The target is a DUF503 domain-containing protein from Gammaproteobacteria.

Target sequence (residues named without a prefix): MEPPHVGVMTLHFQVYGCETVRDKKRVFAPMRRIWGKEPDLAVAEIADQDDPGLATWSVVTTGPDPQLLQHRLQEVEKAILARIDAPILDTKVEID

Starting antibody Fv (heavy H: and light L:, each numbered sequentially): VH: EVQLVESGGGLVQPGGSLRLSCAASGFTISSYWIHWVRQAPGKGLEWIGEIRADLGVANVHEKFKDRFTISVDKAKNSAYLQMNSLRAEDTAVYYCTRQRRTPFGLLILDVWGQGTLVTVSS VL: DIQLTQSPSSLSASVGDRVTITCRASESLSDDGVNDLQWYQQKPGKAPKLLIYAADELESGVPSRFSGSGSGTDFTLTISSLQPEDFATYYCQQLYATPTFGQGTKLEIK

Backbone model:
Amino acid sequence: MEPPHVGVMTLHFQVYGCETVRDKKRVFAPMRRIWGKEPDLAVAEIADQDDPGLATWSVVTTGPDPQLLQHRLQEVEKAILARIDAPILDTKVEID
Amino acid sequence: EVQLVESGGGLVQPGGSLRLSCAASGFTISSYWIHWVRQAPGKGLEWIGEIRADLGVANVHEKFKDRFTISVDKAKNSAYLQMNSLRAEDTAVYYCTRQRRTPFGLLILDVWGQGTLVTVSS
Amino acid sequence: DIQLTQSPSSLSASVGDRVTITCRASESLSDDGVNDLQWYQQKPGKAPKLLIYAADELESGVPSRFSGSGSGTDFTLTISSLQPEDFATYYCQQLYATPTFGQGTKLEIK
Repeated sequence: MEPPHVGVMTLHFQVYGCETVRDKKRVFAPMRRIWGKEPDLAVAEIADQDDPGLATWSVVTTGPDPQLLQHRLQEVEKAILARIDAPILDTKVEID
Repeated sequence: EVQLVESGGGLVQPGGSLRLSCAASGFTISSYWIHWVRQAPGKGLEWIGEIRADLGVANVHEKFKDRFTISVDKAKNSAYLQMNSLRAEDTAVYYCTRQRRTPFGLLILDVWGQGTLVTVSS
Repeated sequence: DIQLTQSPSSLSASVGDRVTITCRASESLSDDGVNDLQWYQQKPGKAPKLLIYAADELESGVPSRFSGSGSGTDFTLTISSLQPEDFATYYCQQLYATPTFGQGTKLEIK
């Protein structure tokens, strides 16, 4: 029996125009509202929670085919870019 | 004065194609998101898609994504809606609108063009 | 997608009347006390015009006779003293998730 593959995408954002952490949380609310509702995805803010100028988010998926996981995460990244009002500084994808 | 102006509407036969333009003035389009919304005669408003103009990254509703494409030309300060394989039910006034972030961190559609009519008829 | 259902579909009223229009969302539009619900006015042959955002915040330049209230799934637009220029169709709208609009409420002045 072969173990499943896991894909982890880490997104680092610069956030502009937010005075408070509460302002920042509203900018990123679509992360949970949209992708956090997808049955194949787990989505969480993993760092910089108390900094209104930065955000670090993780998107995790699993499956039997690493190429399909790569493609899934690439499509999710594009959708995030099209919706989240903050520039991405860096995206890291790891599949094991 | 902040303004959006749609153009390119007209009469087209079923199966045809049409490209709509959304020209922005009074602001730089690359600082904003642009949305496309349509309204069939006597009907309500229907969202088509959005584009982040600085990166040219679009999100089109799944209902339309096989036939409609959204793009931007930053040099012309304009966004576009490419419509292919048009059907009679695509007859509508097509609006572009600008997304702005409010002080509460919510997103709103604050500036609308006057619309351009697309009629799909044989 | 989140459905927005407006009530009534149409109504007639006289100048000076108090008018209310409701919008019900198929799921909550609230995060941390902030509601993602907008109201638009559209006159015949014209583009929609934003009236209210965040359920109860009046957009700049909109007359104070317009107000919004509600939270979660149930929202109301109120016109406190109807004027002749308020003849229009009114739409609620959300950007909480994939954007959607209510079906509209047509307001006719008697």

All structures and binding effects described here are computed, not measured.

## Variant 1

What does L:D32N + L:V34Y do in CDR-L1, where L:Asp32 forms a salt bridge and a backbone hydrogen bond with Arg22, and L:Val34 rests against Arg26? The pair is a predicted loss and yields no reliable binding pose. Asparagine gives up the charge that suits arginine, and tyrosine may crowd the site.

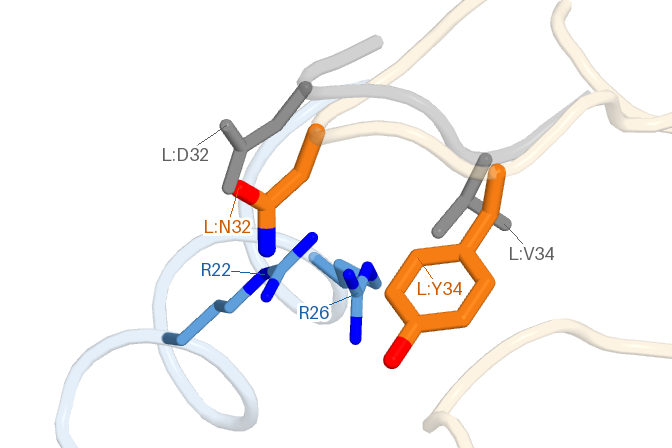
L:D32N + L:V34Y overlaid on the parent pose near Arg22 and Arg26, with old side chains gray, new ones orange and target residues blue. Each close-up shows one of several predicted models, with close polar atoms joined by dashes; the description keeps to bonds found in a majority of the models.

## Variant 2

How does H:R52L + H:L107M + L:Y96K fare? H:Arg52 hydrogen-bonds to the backbone of Leu81 and Ala86, H:Leu107 grazes Arg83 and Asp85, and L:Tyr96 lies against Arg33. A large loss is predicted, with no dependable pose. Leucine's side chain cannot donate hydrogen bonds, and lysine may repel Arg33.

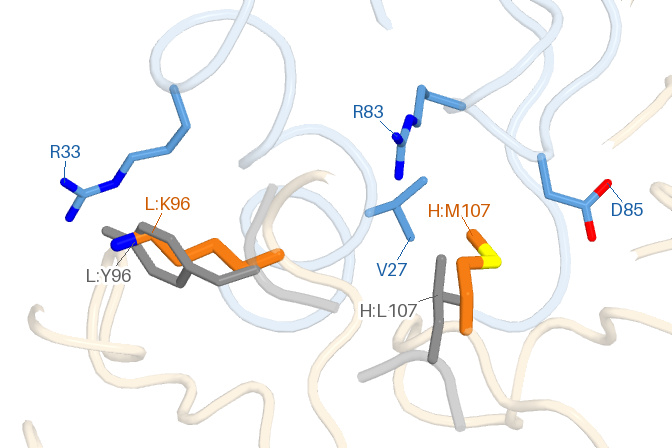
L:Y96K and H:L107M with Val27, Arg33, Arg83 and Asp85.

## Variant 3

Is there room for H:E50F + H:L107F, given that H:Glu50 leans on Arg83 and H:Leu107 lightly touches Arg83 and Asp85? The combination is predicted to be highly damaging, and the binder's placement becomes uncertain. Two rings may be too bulky here, and a negative charge beside Arg83 disappears.

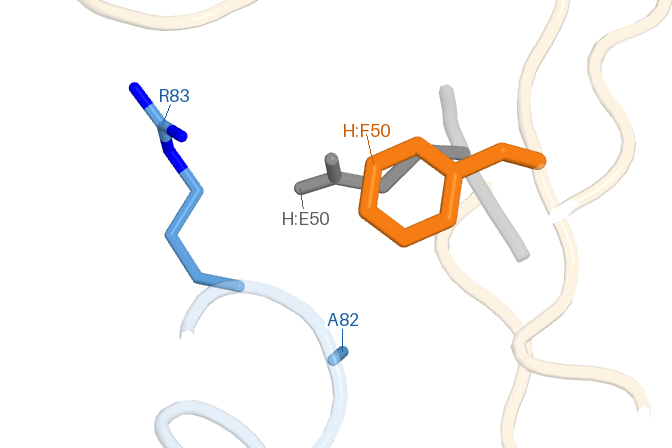
H:E50F with Ala82 and Arg83.

## Variant 4

What follows from H:R101G + L:L95V? H:Arg101, in CDR-H3, forms a salt bridge with Asp85 and a hydrogen bond to the Tyr16 backbone, while the L:Leu95 backbone bonds to Arg83. The result is a large predicted loss without a credible pose. Glycine can replace neither of the arginine's interactions, making it the likelier cause.

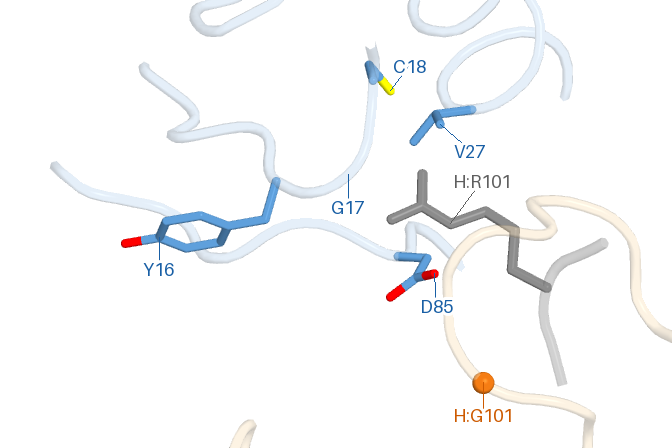
H:R101G overlaid on the parent pose near Tyr16, Val27 and Asp85.

## Variant 5

Does H:A58E + L:D32W suit a site where H:Ala58 just brushes Ala82 and L:Asp32 pairs with Arg22? It is predicted to be severely damaging, and no trustworthy complex emerges. Trading a small acid for a bulky, neutral ring probably sacrifices the attraction to Arg22, though the new glutamate may contribute.

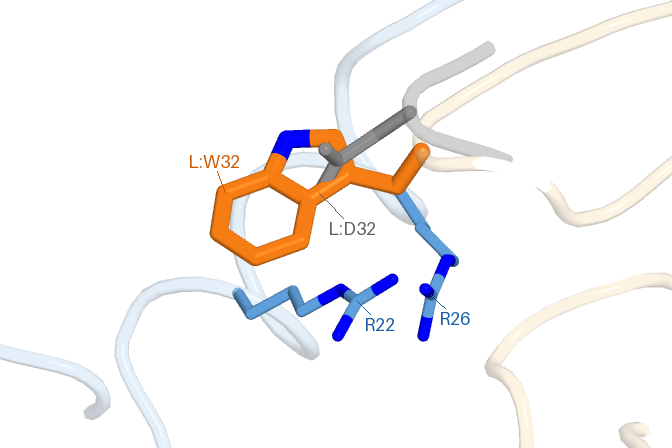
L:D32W overlaid on the parent pose near Arg22 and Arg26.

## Variant 6

What happens with H:W33T + L:A97I? H:Trp33 lies against Ala82 and Asp85 and hydrogen-bonds to the Ala82 backbone; L:Ala97, in CDR-L3, bonds to Arg83 through its own backbone. This is a large predicted gain, and the variant becomes the parent sequence.

L:Ile97 keeps the backbone bond and adds packing against Arg33 and Ile34, while H:Thr33 only skims Ala82. Elsewhere, H:Arg52 gains a bond to the Ile84 backbone, L:Asp32 gains a salt bridge with Arg26, and H:Phe104 loses its backbone bond to Arg26. Isoleucine may fill a nonpolar patch while the smaller threonine lets the binder settle, but their effects cannot be separated.

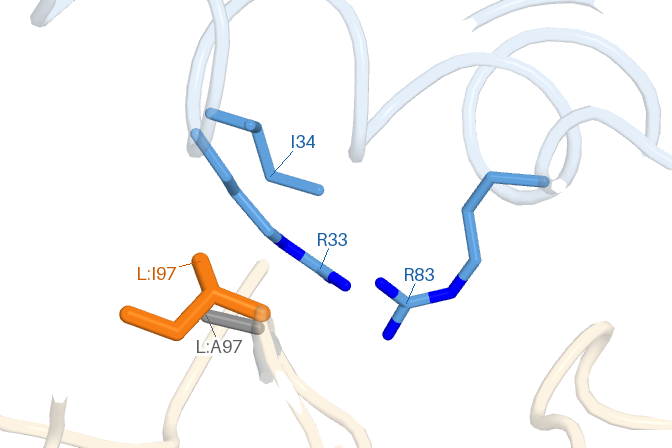
L:A97I with Arg33, Ile34 and Arg83.

## Variant 7

What does H:G105F do in CDR-H3, where the glycine makes only slight contact with Arg26? It brings a large predicted loss, leaving the pose unresolved. In this parent sequence, the loop may lack room for a ring or depend on glycine's flexibility.

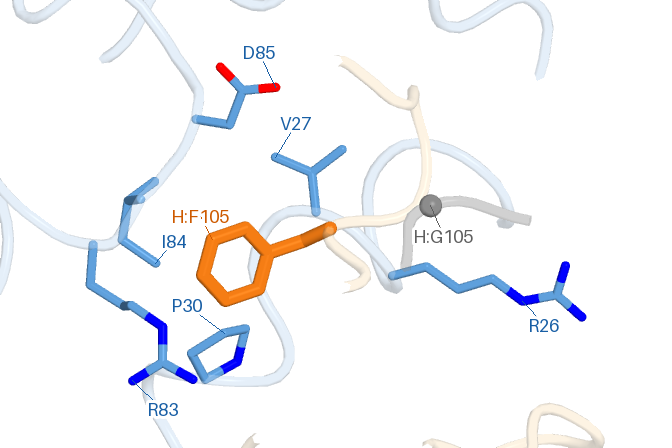
H:G105F overlaid on the parent pose near Arg26, Val27 and Asp85.

## Variant 8

Can H:R101Q stand in for an arginine that bonds to the Tyr16 backbone, contacts Val27 and forms a salt bridge with Asp85? This single edit is predicted to be very damaging, with no reliable pose. Glutamine can donate hydrogen bonds but is shorter and neutral, suggesting that reach, charge or both matter.

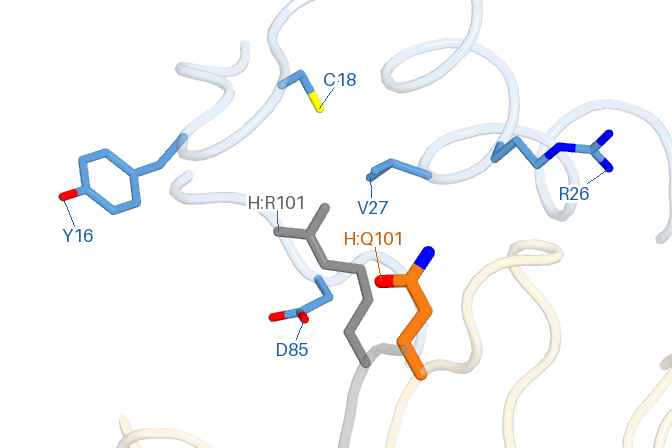
H:R101Q with Tyr16, Val27 and Asp85.

## Variant 9

How about H:F104L + L:L95N, at residues that now only graze Arg26 and Arg83, respectively? The pair is predicted to be advantageous, and both edits enter the parent sequence. H:Leu104 remains marginal, but L:Asn95 hydrogen-bonds to Arg83 through side chain and backbone. An amide oxygen suits arginine's donors, a plausible though unisolated source of the gain.

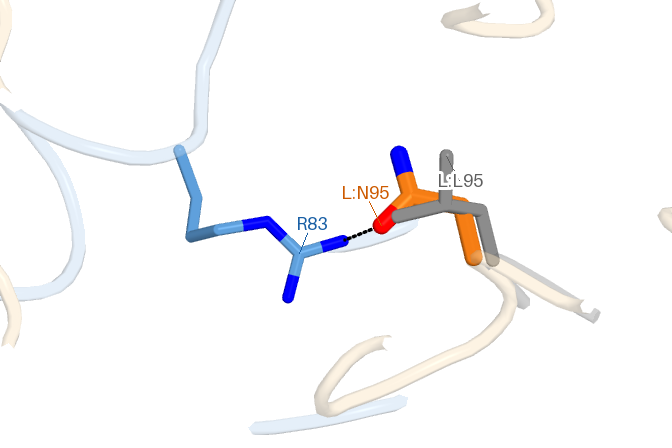
L:L95N with Arg83.

## Variant 10

What comes of H:R101N + H:L104D, when H:Arg101 engages Tyr16, Val27 and Asp85, and H:Leu104 skims Arg26? A large predicted loss follows, and the binder has no well-defined position. Like glutamine, asparagine is short and uncharged; any attraction between the new aspartate and Arg26 apparently cannot compensate.

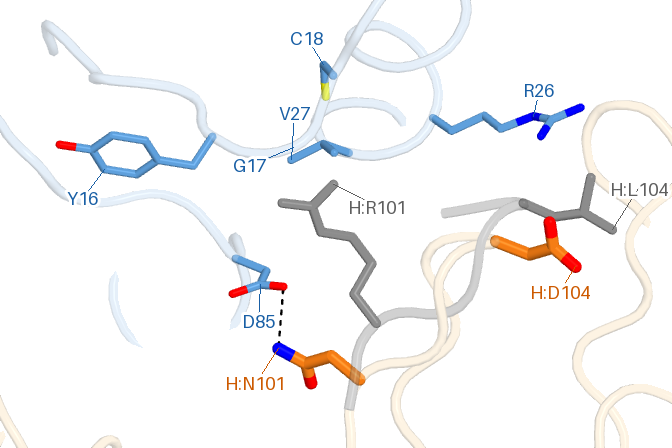
H:R101N + H:L104D with Tyr16, Arg26, Val27 and Asp85.

## Variant 11

Does L:T98I matter, at a CDR-L3 threonine that scarcely meets Arg83? It gives a predicted gain and is carried forward. The isoleucine is just as peripheral, so its own contacts do not explain this. L:Asp32 adds a backbone bond to Arg26 and L:Val34 rests against that arginine, while L:Asn95 loses its backbone bond to Arg83, suggesting an indirect adjustment of the loops.

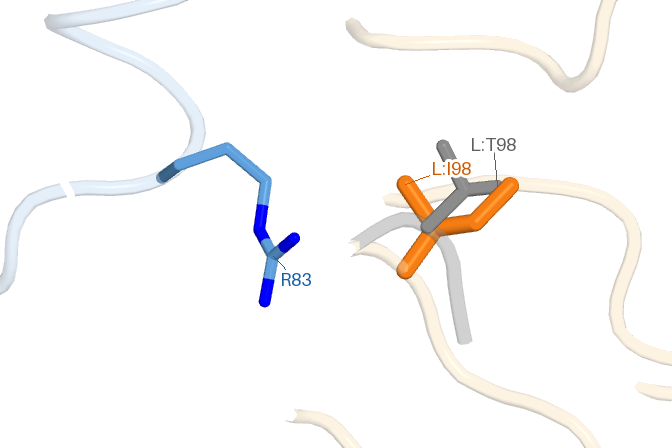
L:T98I with Arg83.

## Variant 12

What is the effect of H:T33I + H:R52I + H:R101K? H:Thr33 brushes Ala82, H:Arg52 bonds to the backbone of Leu81, Ile84 and Ala86, and H:Arg101 engages Tyr16, Val27 and Asp85. The set is predicted to be highly damaging.

The pose shifts. Both isoleucines contact Ala82, and H:Ile52 also meets Leu81, but the arginine's backbone bonds vanish. H:Lys101 keeps the Asp85 salt bridge while losing Tyr16 and Val27. Nonpolar contact and charge alone seem poor substitutes for the arginines' hydrogen bonding.

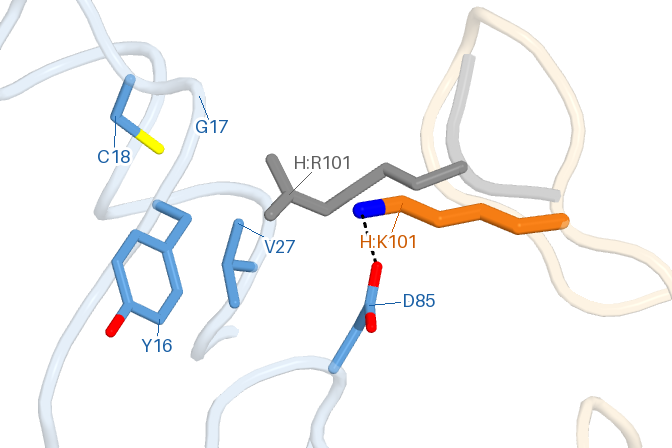
H:R101K with Tyr16, Val27 and Asp85.

## Variant 13

Where does H:Y32S + H:G56D + H:G105F lead, given that H:Tyr32 and H:Gly56 have no lasting target contact and H:Gly105 grazes Arg26? The outcome is a predicted gain, and all three edits join the parent sequence.

H:Phe105 nestles against Cys18, Asp23, Arg26 and Val27; the other two new residues make no consistent contact. H:Arg101 adds a bond to the Asp85 backbone but loses its packing against Val27 and Asp85, and L:Val34 leaves Arg26. Since H:G105F alone was damaging in variant 7, the ring's fit probably depends on its companion edits or on intervening ones, such as the neighbouring H:F104L.

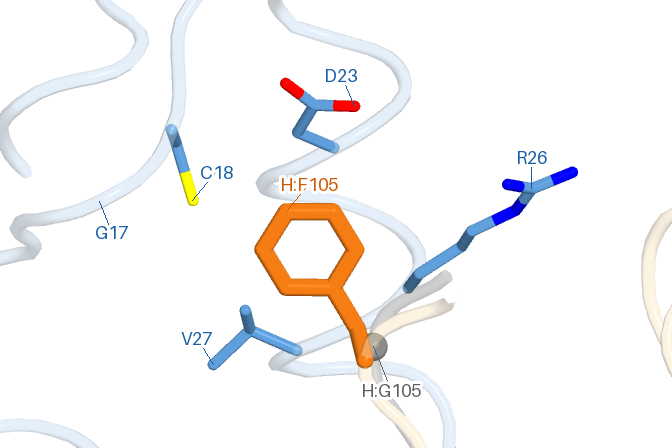
H:G105F with Cys18, Asp23, Arg26 and Val27.

## Variant 14

What changes with H:L55I + H:D56E in CDR-H2, where H:Leu55 lies against Leu81 and Ile88 and H:Asp56 has no steady partner? The pair is predicted to be tolerated, with no clear change, and the parent sequence stays. H:Ile55 keeps Leu81 but loses Ile88, and H:Glu56 remains unengaged. Preserving each side chain's character seems sufficient here.

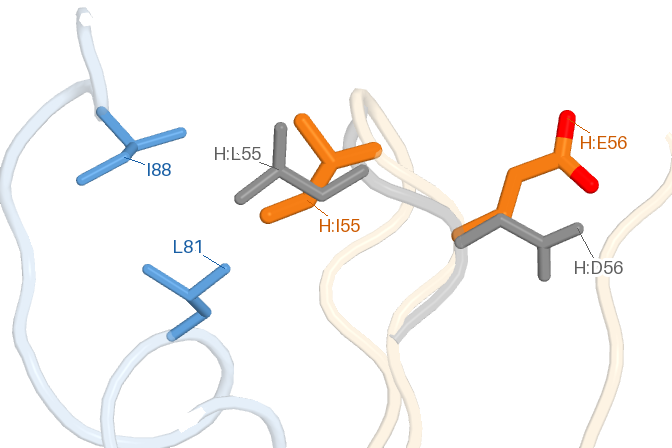
H:L55I + H:D56E with Leu81 and Ile88.

## Variant 15

How does the interface respond to H:R52S + H:L107F? H:Arg52 bonds to the target backbone at Leu81, Ile84 and Ala86, and H:Leu107 sits against Asp85. The predicted loss is large. H:Phe107 still meets Asp85, but H:Ser52 hardly reaches Leu81. H:Val57 picks up Leu81, while H:Leu55 loses Ile88 and L:Asp32 its backbone bond to Arg26. Serine is probably too short to replace the arginine's bonds.

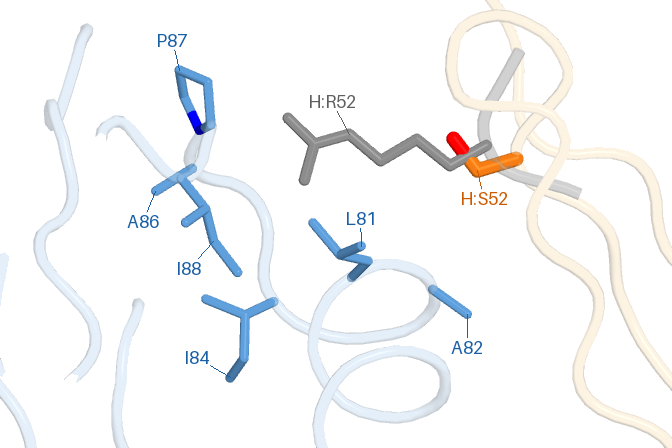
H:R52S with Leu81, Ile84, Ala86 and Ile88.

## Variant 16

What results from H:E50D + H:R101G? H:Glu50 now contacts Ala82 and forms a salt bridge with Arg83, while H:Arg101 holds Tyr16 and Asp85. The edits are predicted to be severely damaging, and no convincing pose remains. Losing H:Arg101 could explain this alone, so the cost of shortening the acid is unknown.

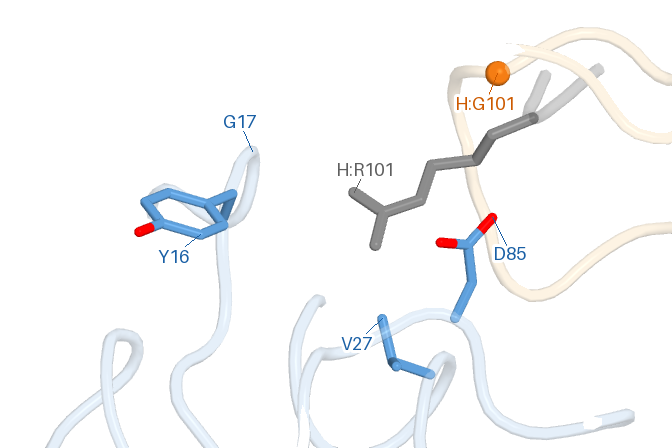
H:R101G with Tyr16, Val27 and Asp85.

## Variant 17

What does H:R101Q + L:D32Y do, with H:Arg101 bound to Tyr16 and Asp85, and L:Asp32 bridging Arg22 and Arg26? It produces a large predicted loss and an uncertain pose. Both chains give up charge pairing, but H:R101Q was already damaging alone, so the tyrosine's share is unclear.

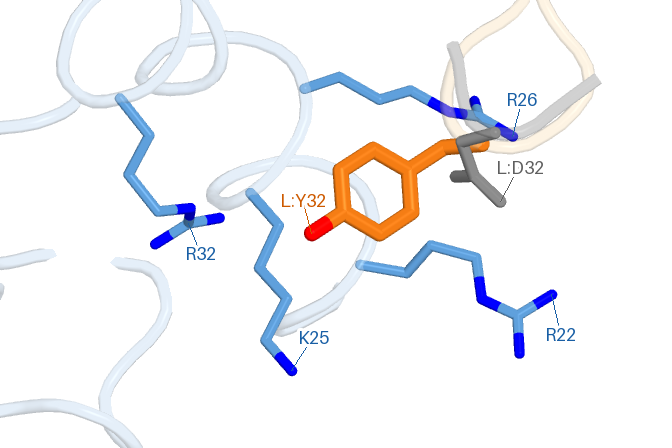
L:D32Y with Arg22, Lys25, Arg26 and Arg32.

## Variant 18

How does H:R52G + L:N95L + L:P99R compare? H:Arg52 bonds to the backbone of Leu81, Ile84 and Ala86, L:Asn95 bonds to Arg83, and L:Pro99 brushes Arg83. The combination is predicted to be very damaging, with no dependable complex. Glycine and leucine remove side-chain hydrogen bonding, and the new arginine may repel Arg83.

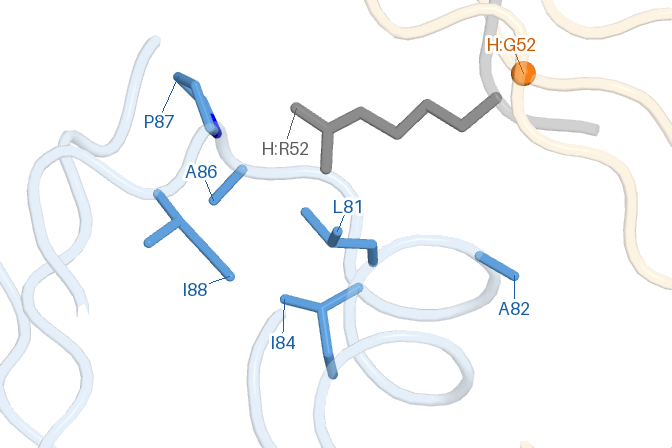
H:R52G with Leu81, Ile84, Ala86 and Ile88.

## What the target wants

The best design is variant 13, a large predicted gain over the start, with a confidently modelled interface. It carries H:Y32S + H:W33T + H:G56D + H:F104L + H:G105F + L:L95N + L:A97I + L:T98I.

Final sequence: VH: EVQLVESGGGLVQPGGSLRLSCAASGFTISSSTIHWVRQAPGKGLEWIGEIRADLDVANVHEKFKDRFTISVDKAKNSAYLQMNSLRAEDTAVYYCTRQRRTPLFLLILDVWGQGTLVTVSS VL: DIQLTQSPSSLSASVGDRVTITCRASESLSDDGVNDLQWYQQKPGKAPKLLIYAADELESGVPSRFSGSGSGTDFTLTISSLQPEDFATYYCQQNYIIPTFGQGTKLEIK

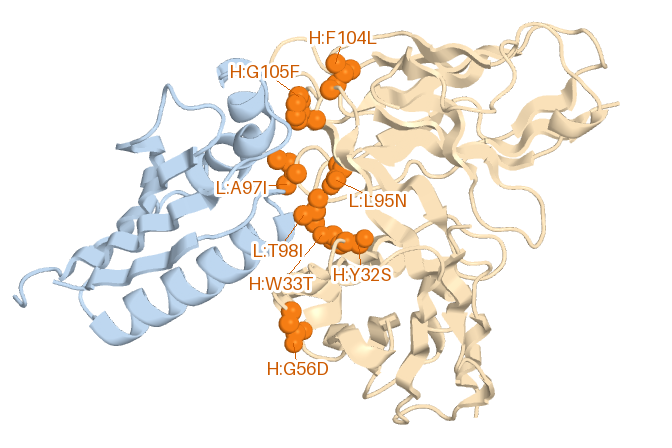
The final complex, with the target pale blue, the binder pale orange and side chains that differ from the start as orange spheres.

The predictions favor arginine at H:101, pairing with Asp85 and reaching the Tyr16 backbone, and at H:52, bonding to the backbone of Leu81, Ile84 and Ala86. Every variant replacing either is a large predicted loss, although only H:101 was tested alone.

The target's arginines appear to suit acidic or polar partners: L:Asp32 for Arg22 and Arg26, L:Asp31 for Arg33, and H:Glu50 and L:Asn95 for Arg83. Nonpolar contact comes from L:Tyr96 against Arg33, L:Ile97 against Arg33 and Ile34, H:Leu55 and H:Val57 around Leu81 and Ala82, and H:Leu107 beside Asp85. H:Phe105 fits near Cys18 and Val27, but is favored only in the later sequence context. Isoleucine is also preferred at L:98, probably indirectly.

The predictions argue against shortening or neutralizing H:Arg101 and H:Arg52. Less certainly, since these edits came in combinations, they disfavor removing the acids at L:32 and H:50, putting a ring at H:107, or adding positive charge beside Arg33 and Arg83.